Interviewer: What surface does the binder cover on this target, a B box-type domain-containing protein from Thermoproteaceae?

Designer: It spans loops near the start of the chain, a short helix and a neighbouring strand, mixing hydrophobic and charged residues. The structures, and every verdict on whether binding rises, falls or holds, come from computation rather than measurement.

Interviewer: The target sequence is: MKCEICLINEASRVCRICGRHVCLDDYDEGRGICSICSSTLCYICGERLAVSLCARCGKPICRVHSVRVGLIRYCLNCAKELGVLKQPSHQSTGIPQ

The starting minibinder is: WERSFKELLKYGDYNIQDAYQLRIMARKVLRAKREGDKKLYEEYRKKFIEKANKFPKYQAEEILEIMEKALNQ

In silico complex, binder last:
């Protein structure tokens, strides 16, 4: 059976998240997942596949842990730093010494 | 390749899993070229192009341009 990622090598493993049959070159033995899942799990929760990369930090984020602004998404951490979250803004007008 | 690819994903409406499959395949193409494995290079390059062309036309054109630039270095 052909690897569903590289499309060339013999598949010998099955990803526990997406069910892809993949070759050993495209499989993380320690986590039991394929290279697509290991690269695209949300960096915040590690449980959901990303729907985009954060436009600021570039890390993979799922729909739950991101904020959509127009055509792009920010992760919750970058959204907080940029002030685009729905939560009440935390206003700081001075620098504590 | 990697930096240009990430910029495409930040601002495009790409399917992330399909795009990362292409990233994985691109790494295999570049590795085979670096190692001098011409047969494997041609096989991976063929599959990369086939997968890239399954993306919408505008996305496929950007992806293939970035790969061509990387291969010519």
């Amino acid at each position: 059976m052909k690897c569903e990622i590289c499309l060339i090598n013999e598949a010998s493993r099955v990803c526990r998240i997406c069910g892809r049959h993949v070759c050993l070159d495209d499989y993380d033995e320690g986590r039991g997942i394929c290279s697509i899942c290991s690269s695209t799990l949300c960096y915040i929760c590690g449980e959901r596949l990303a729907v985009s990369l954060c436009a600021r930090c570039g890390k993979p984020i799922c729909r739950v842990h991101s904020v959509r602004v127009g055509l792009i998404r920010y992760c919750l951490n970058c959204a907080k730093e940029l002030g685009v979250l729905k939560q009440p803004s935390h206003q700081s007008t001075g620098i504590p010494q | 390749w990697e930096r240009s690819f990430k910029e495409l994903l930040k601002y495009g409406d790409y399917n992330i899993q399909d795009a990362y499959q292409l990233r994985i395949m691109a790494r295999k193409v570049l590795r085979a070229k670096r190692e001098g494995d011409k047969k494997l290079y041609e096989e991976y390059r063929k599959k990369f192009i086939e997968k890239a062309n399954k993306f919408p036309k505008y996305q496929a054109e950007e992806i293939l341009e970035i790969m061509e630039k990387a291969l010519n270095q």

What does Q17E+Y20H do?

Designer: It ranks lower. The binder's Gln17 hydrogen-bonds to the backbone of target Ala50, while Tyr20 rests on target Ser39, Thr40 and Leu53. The variant has no reliable docked structure, so neither change can be singled out.

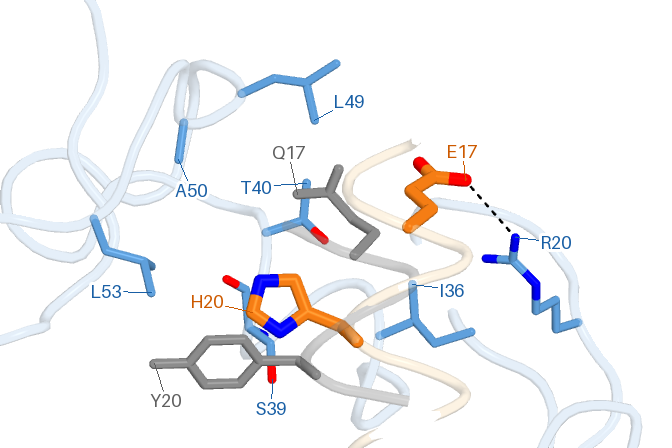
Q17E+Y20H near target Ile36, Thr40 and Leu53, with old side chains gray, new ones orange and target residues blue. These views use one predicted model apiece and draw its polar contacts as dashes; the text counts only contacts that most of the models share.

Interviewer: And K28L?

Designer: That is a large predicted loss. The binder's Lys28 forms salt bridges with target Asp25 and Asp26. Leucine cannot pair with these acids, which probably explains the result, though its own placement is uncertain.

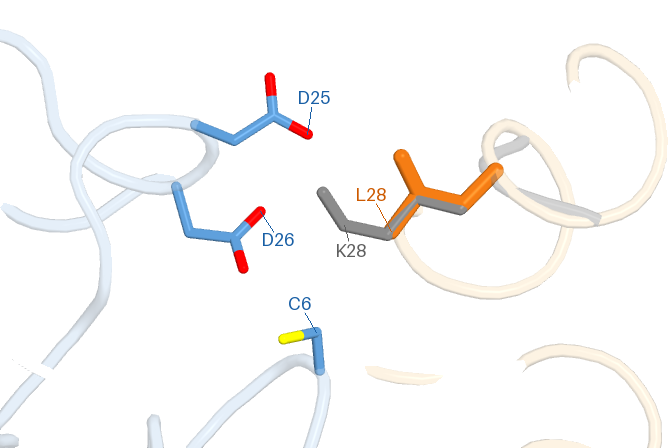
K28L, overlaid on the earlier pose, beside target Cys6, Asp25 and Asp26.

Interviewer: How about Q21K+E43M?

Designer: Predicted affinity is lower, and the binding arrangement is unclear. The binder's Gln21 hydrogen-bonds to the backbone of target Glu4 and Ile5, a fit lysine may not reproduce. Glu43 only grazes target Ile8, but its replacement could also contribute.

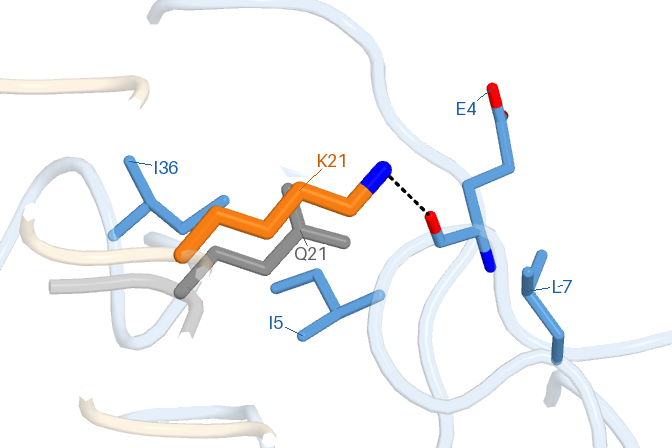
Q21K near target Glu4, Ile5 and Ile36.

Interviewer: What about I16Q+I24V?

Designer: It is a far poorer predicted binder, with no dependable placement. The binder's Ile16 lies against target Ala50, Val51 and Ser52, and Ile24 against target Ile5, Ser35 and Ile36. Making one polar and shortening the other plausibly weakens hydrophobic packing.

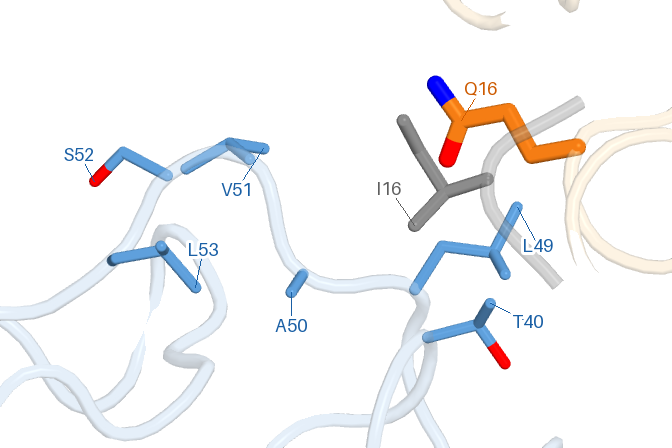
I16Q beside target Ala50, Val51 and Ser52.

Interviewer: And K6S?

Designer: It ranks higher and becomes the baseline. The binder's Lys6 has no lasting contact, Ser6 just brushes target Leu53, and Gln17 loses its bond to target Ala50. These contacts don't explain the gain.

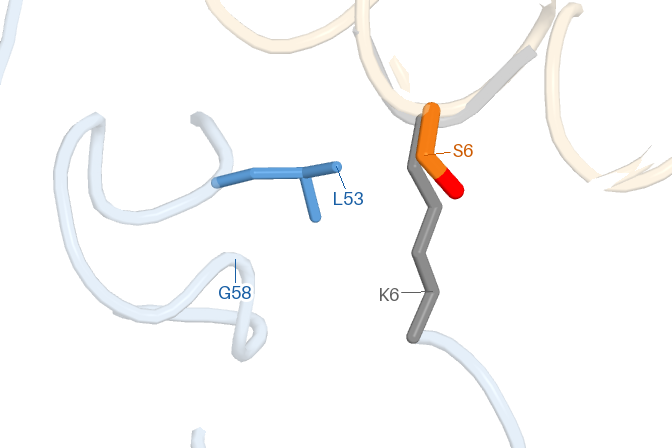
K6S near target Leu53 and Gly58.

Interviewer: How does Q17R+E43K fare?

Designer: Predicted affinity drops sharply. The binder's Arg17 keeps glutamine's contact with target Ile36 and adds Leu49, but brings a positive charge close to target Arg20. Repulsion is a likely factor, although Lys43, now against target Ile8, changes too.

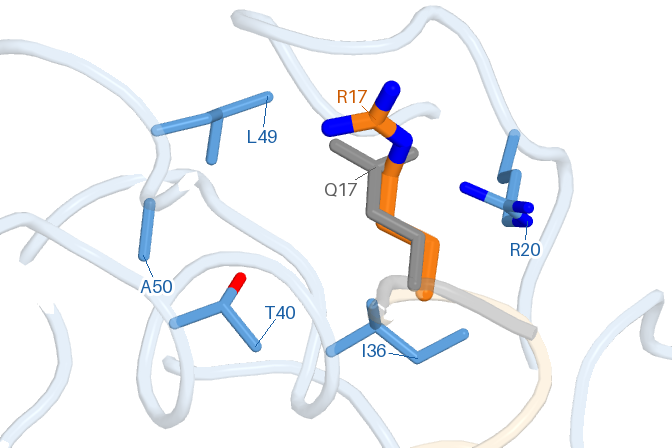
Q17R near target Arg20, Ile36 and Leu49.

Interviewer: And Y20M+Y44R?

Designer: That is expected to reduce affinity. The binder's Met20 keeps target Ser39 and Leu53 but loses Thr40, and Ile24 loses target Ile5. Arg44 still meets target Ile8, though a charged group may suit that hydrophobic neighbour less than tyrosine's ring.

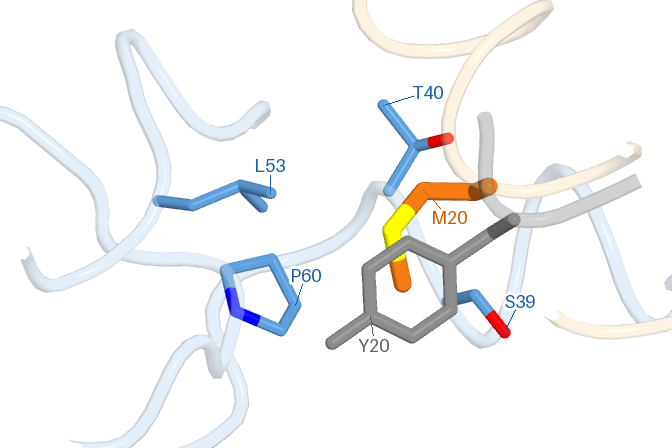
Y20M beside target Ser39, Thr40 and Leu53.

Interviewer: What about E43L alone?

Designer: It ranks lower. The binder's Leu43 settles against target Ile8, which glutamate only skims. That looks chemically favorable, so the contacts leave the loss unexplained.

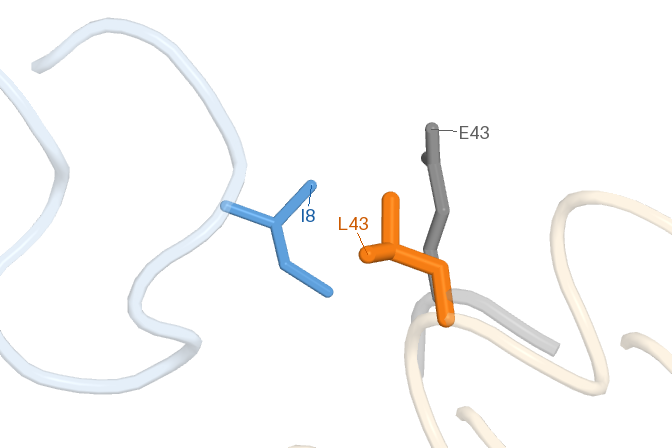
E43L beside target Ile8.

Interviewer: And Q17N+I24H?

Designer: The predicted loss is large, and no trustworthy complex emerges. In the baseline, the binder's Gln17 and Ile24 both touch target Ile36. Asparagine has less reach, and histidine's polar ring may fit poorly in isoleucine's place.

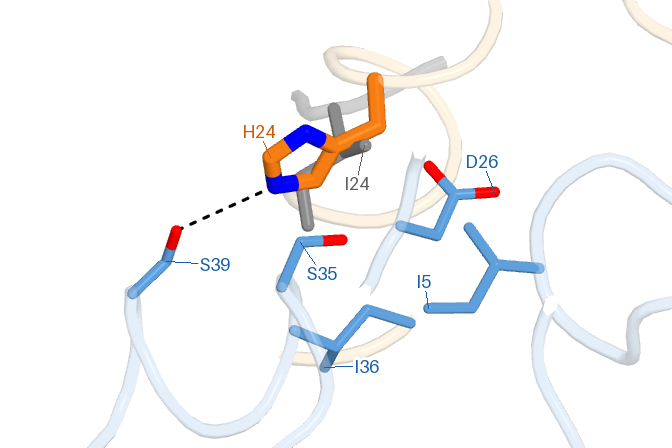
I24H near target Ile5, Ser35 and Ile36.

Interviewer: What happens with L9I+Y20T+F55L?

Designer: It is a better predicted binder, and all three changes carry forward. The binder's Ile9 keeps target Leu53, while the smaller Thr20 holds target Thr40 and trades Ser39 and Leu53 for Ile36. Leu55, like the phenylalanine it replaces, makes no steady contact.

Elsewhere, binder Gln17 leaves target Ile36 and hydrogen-bonds to Thr40, binder Met25 reaches target Leu7, and binder Ile24 lacks its contact with target Ile5. Threonine may allow a closer fit against the target helix, but no variant isolates it.

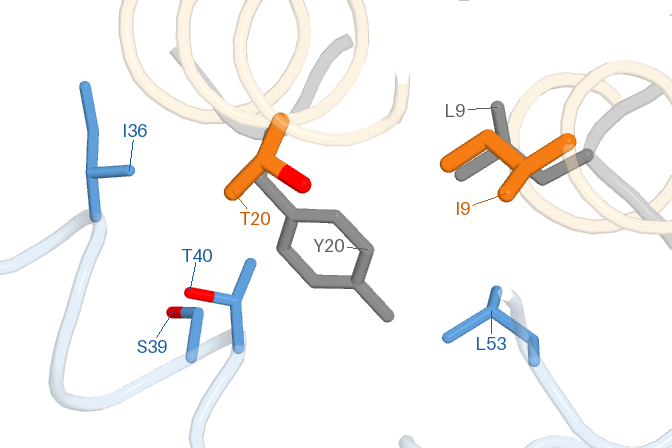
Y20T+L9I near target Ile36, Thr40 and Leu53.

Interviewer: And E43L+E62T?

Designer: A predicted gain, making this the baseline. The binder's Leu43 only grazes target Ile8, as glutamate does, position 62 stays off the interface, and Ile9 picks up target Ser52. E43L alone ranks lower on the earlier baseline, so either E62T or the altered background may matter.

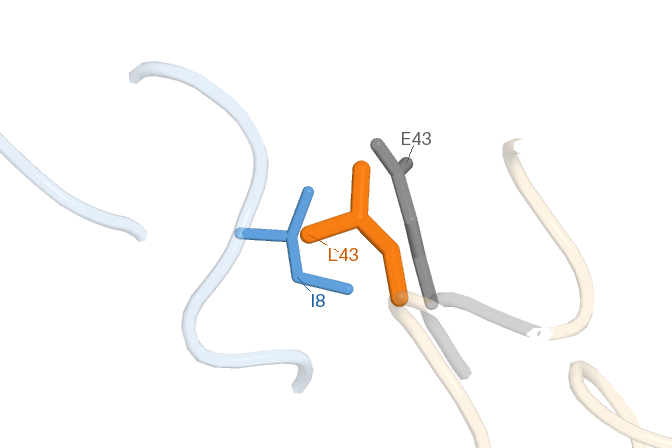
E43L next to target Ile8.

Interviewer: How about R3H+Y41F?

Designer: It ranks higher, and both changes stay. Neither binder position has a steady target contact before or after. An effect on the binder's own fold is possible, but the interface offers no explanation.

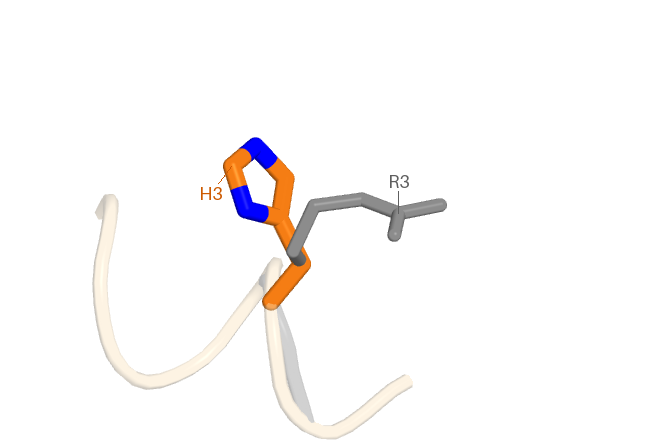
R3H, with no target residue close enough to draw.

Interviewer: And E61R?

Designer: Predicted affinity is essentially unchanged, so the baseline stands. Neither side chain engages the target from the binder's fourth helix, which may be why reversing the charge matters little.

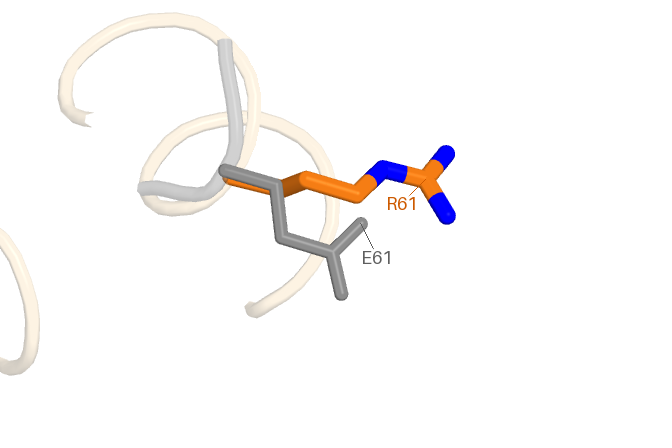
E61R, with no target residue near enough to show.

Interviewer: What does V29I+Q73N do?

Designer: It ranks about level and is not kept. Both are conservative changes at binder positions without steady target contacts. The binder's Met25 loses target Leu7, apparently at little cost.

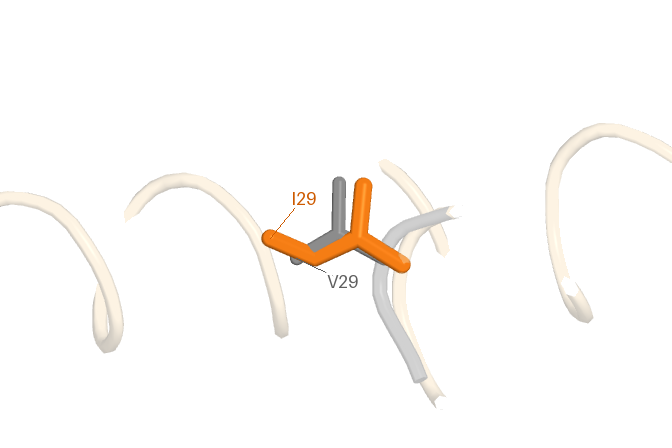
V29I, with no target residue within drawing range.

Interviewer: And Q17L+Q21M+K28Y?

Designer: That is expected to reduce affinity greatly. The binder's Leu17 cannot make glutamine's hydrogen bonds to target Arg20 and Thr40, and Met21 gives up those to the backbone of target Glu4 and Ile5. Tyr28 hydrogen-bonds to target Asp26, but both salt bridges go. New contacts, including binder Thr20 bonding to target Thr40, seemingly cannot compensate.

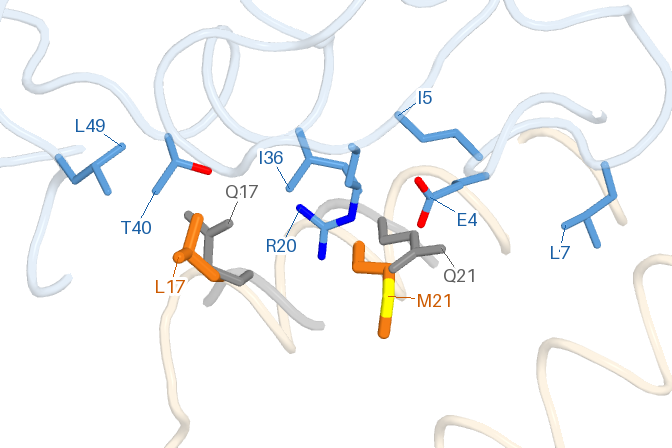
Q17L+Q21M near target Glu4, Ile5, Arg20 and Thr40.

Interviewer: What about I24V+M25E?

Designer: It ranks far lower, and the model cannot place it reliably. Valine shortens the binder side chain lying on target Ser35 and Ile36, while glutamate puts a charge where methionine meets target Leu7. Either could be responsible.

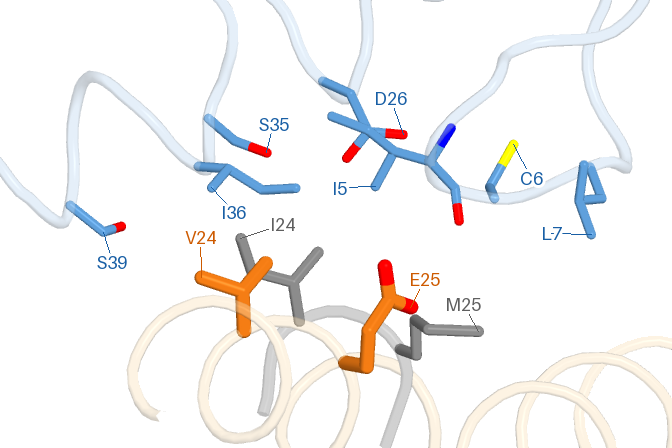
I24V+M25E near target Leu7, Ser35 and Ile36.

Interviewer: Which design comes out best overall?

Designer: The one carrying R3H+K6S+L9I+Y20T+Y41F+E43L+F55L+E62T. It is a far better predicted binder than the start, with a confidently modelled interface.

Its sequence is: WEHSFSELIKYGDYNIQDATQLRIMARKVLRAKREGDKKLFELYRKKFIEKANKLPKYQAETILEIMEKALNQ

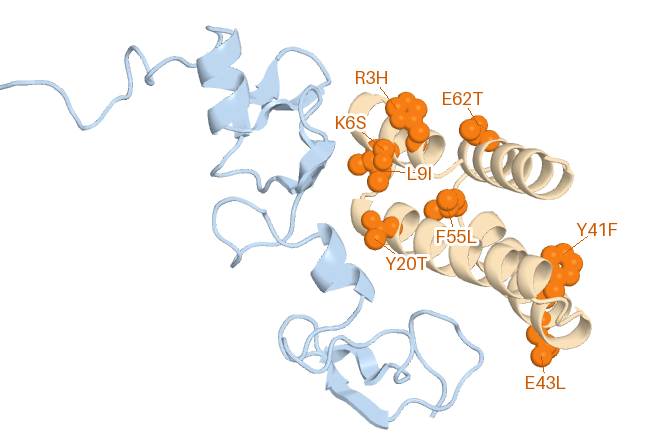
The final complex, with the target pale blue, the binder pale orange and side chains that differ from the start as orange spheres.

Interviewer: So what does this target want from a binder?

Designer: The predictions favor keeping the polar contacts of the binder's second helix. Lys28 and Arg31 supply positive charge to the target's Asp25 and Asp26 patch, with the clearest evidence for Lys28. Gln21 bonds to the target's backbone at Glu4 and Ile5, and Gln17 to its Arg20 and Thr40.

Around these, they favor hydrophobic packing: binder Ile16 on target Ala50 through Leu53, Ile9 on target Leu53, Ile24 on target Ile36, and Met25 and Tyr44 on target Leu7 and Ile8 respectively. A compact threonine fits at binder position 20.

They disfavor removing the charge at binder position 28, placing positive charge near target Arg20, replacing either interface glutamine, and making Ile16 or Ile24 polar or smaller. Most of those warnings rest on combined changes, so the individual causes remain inferences.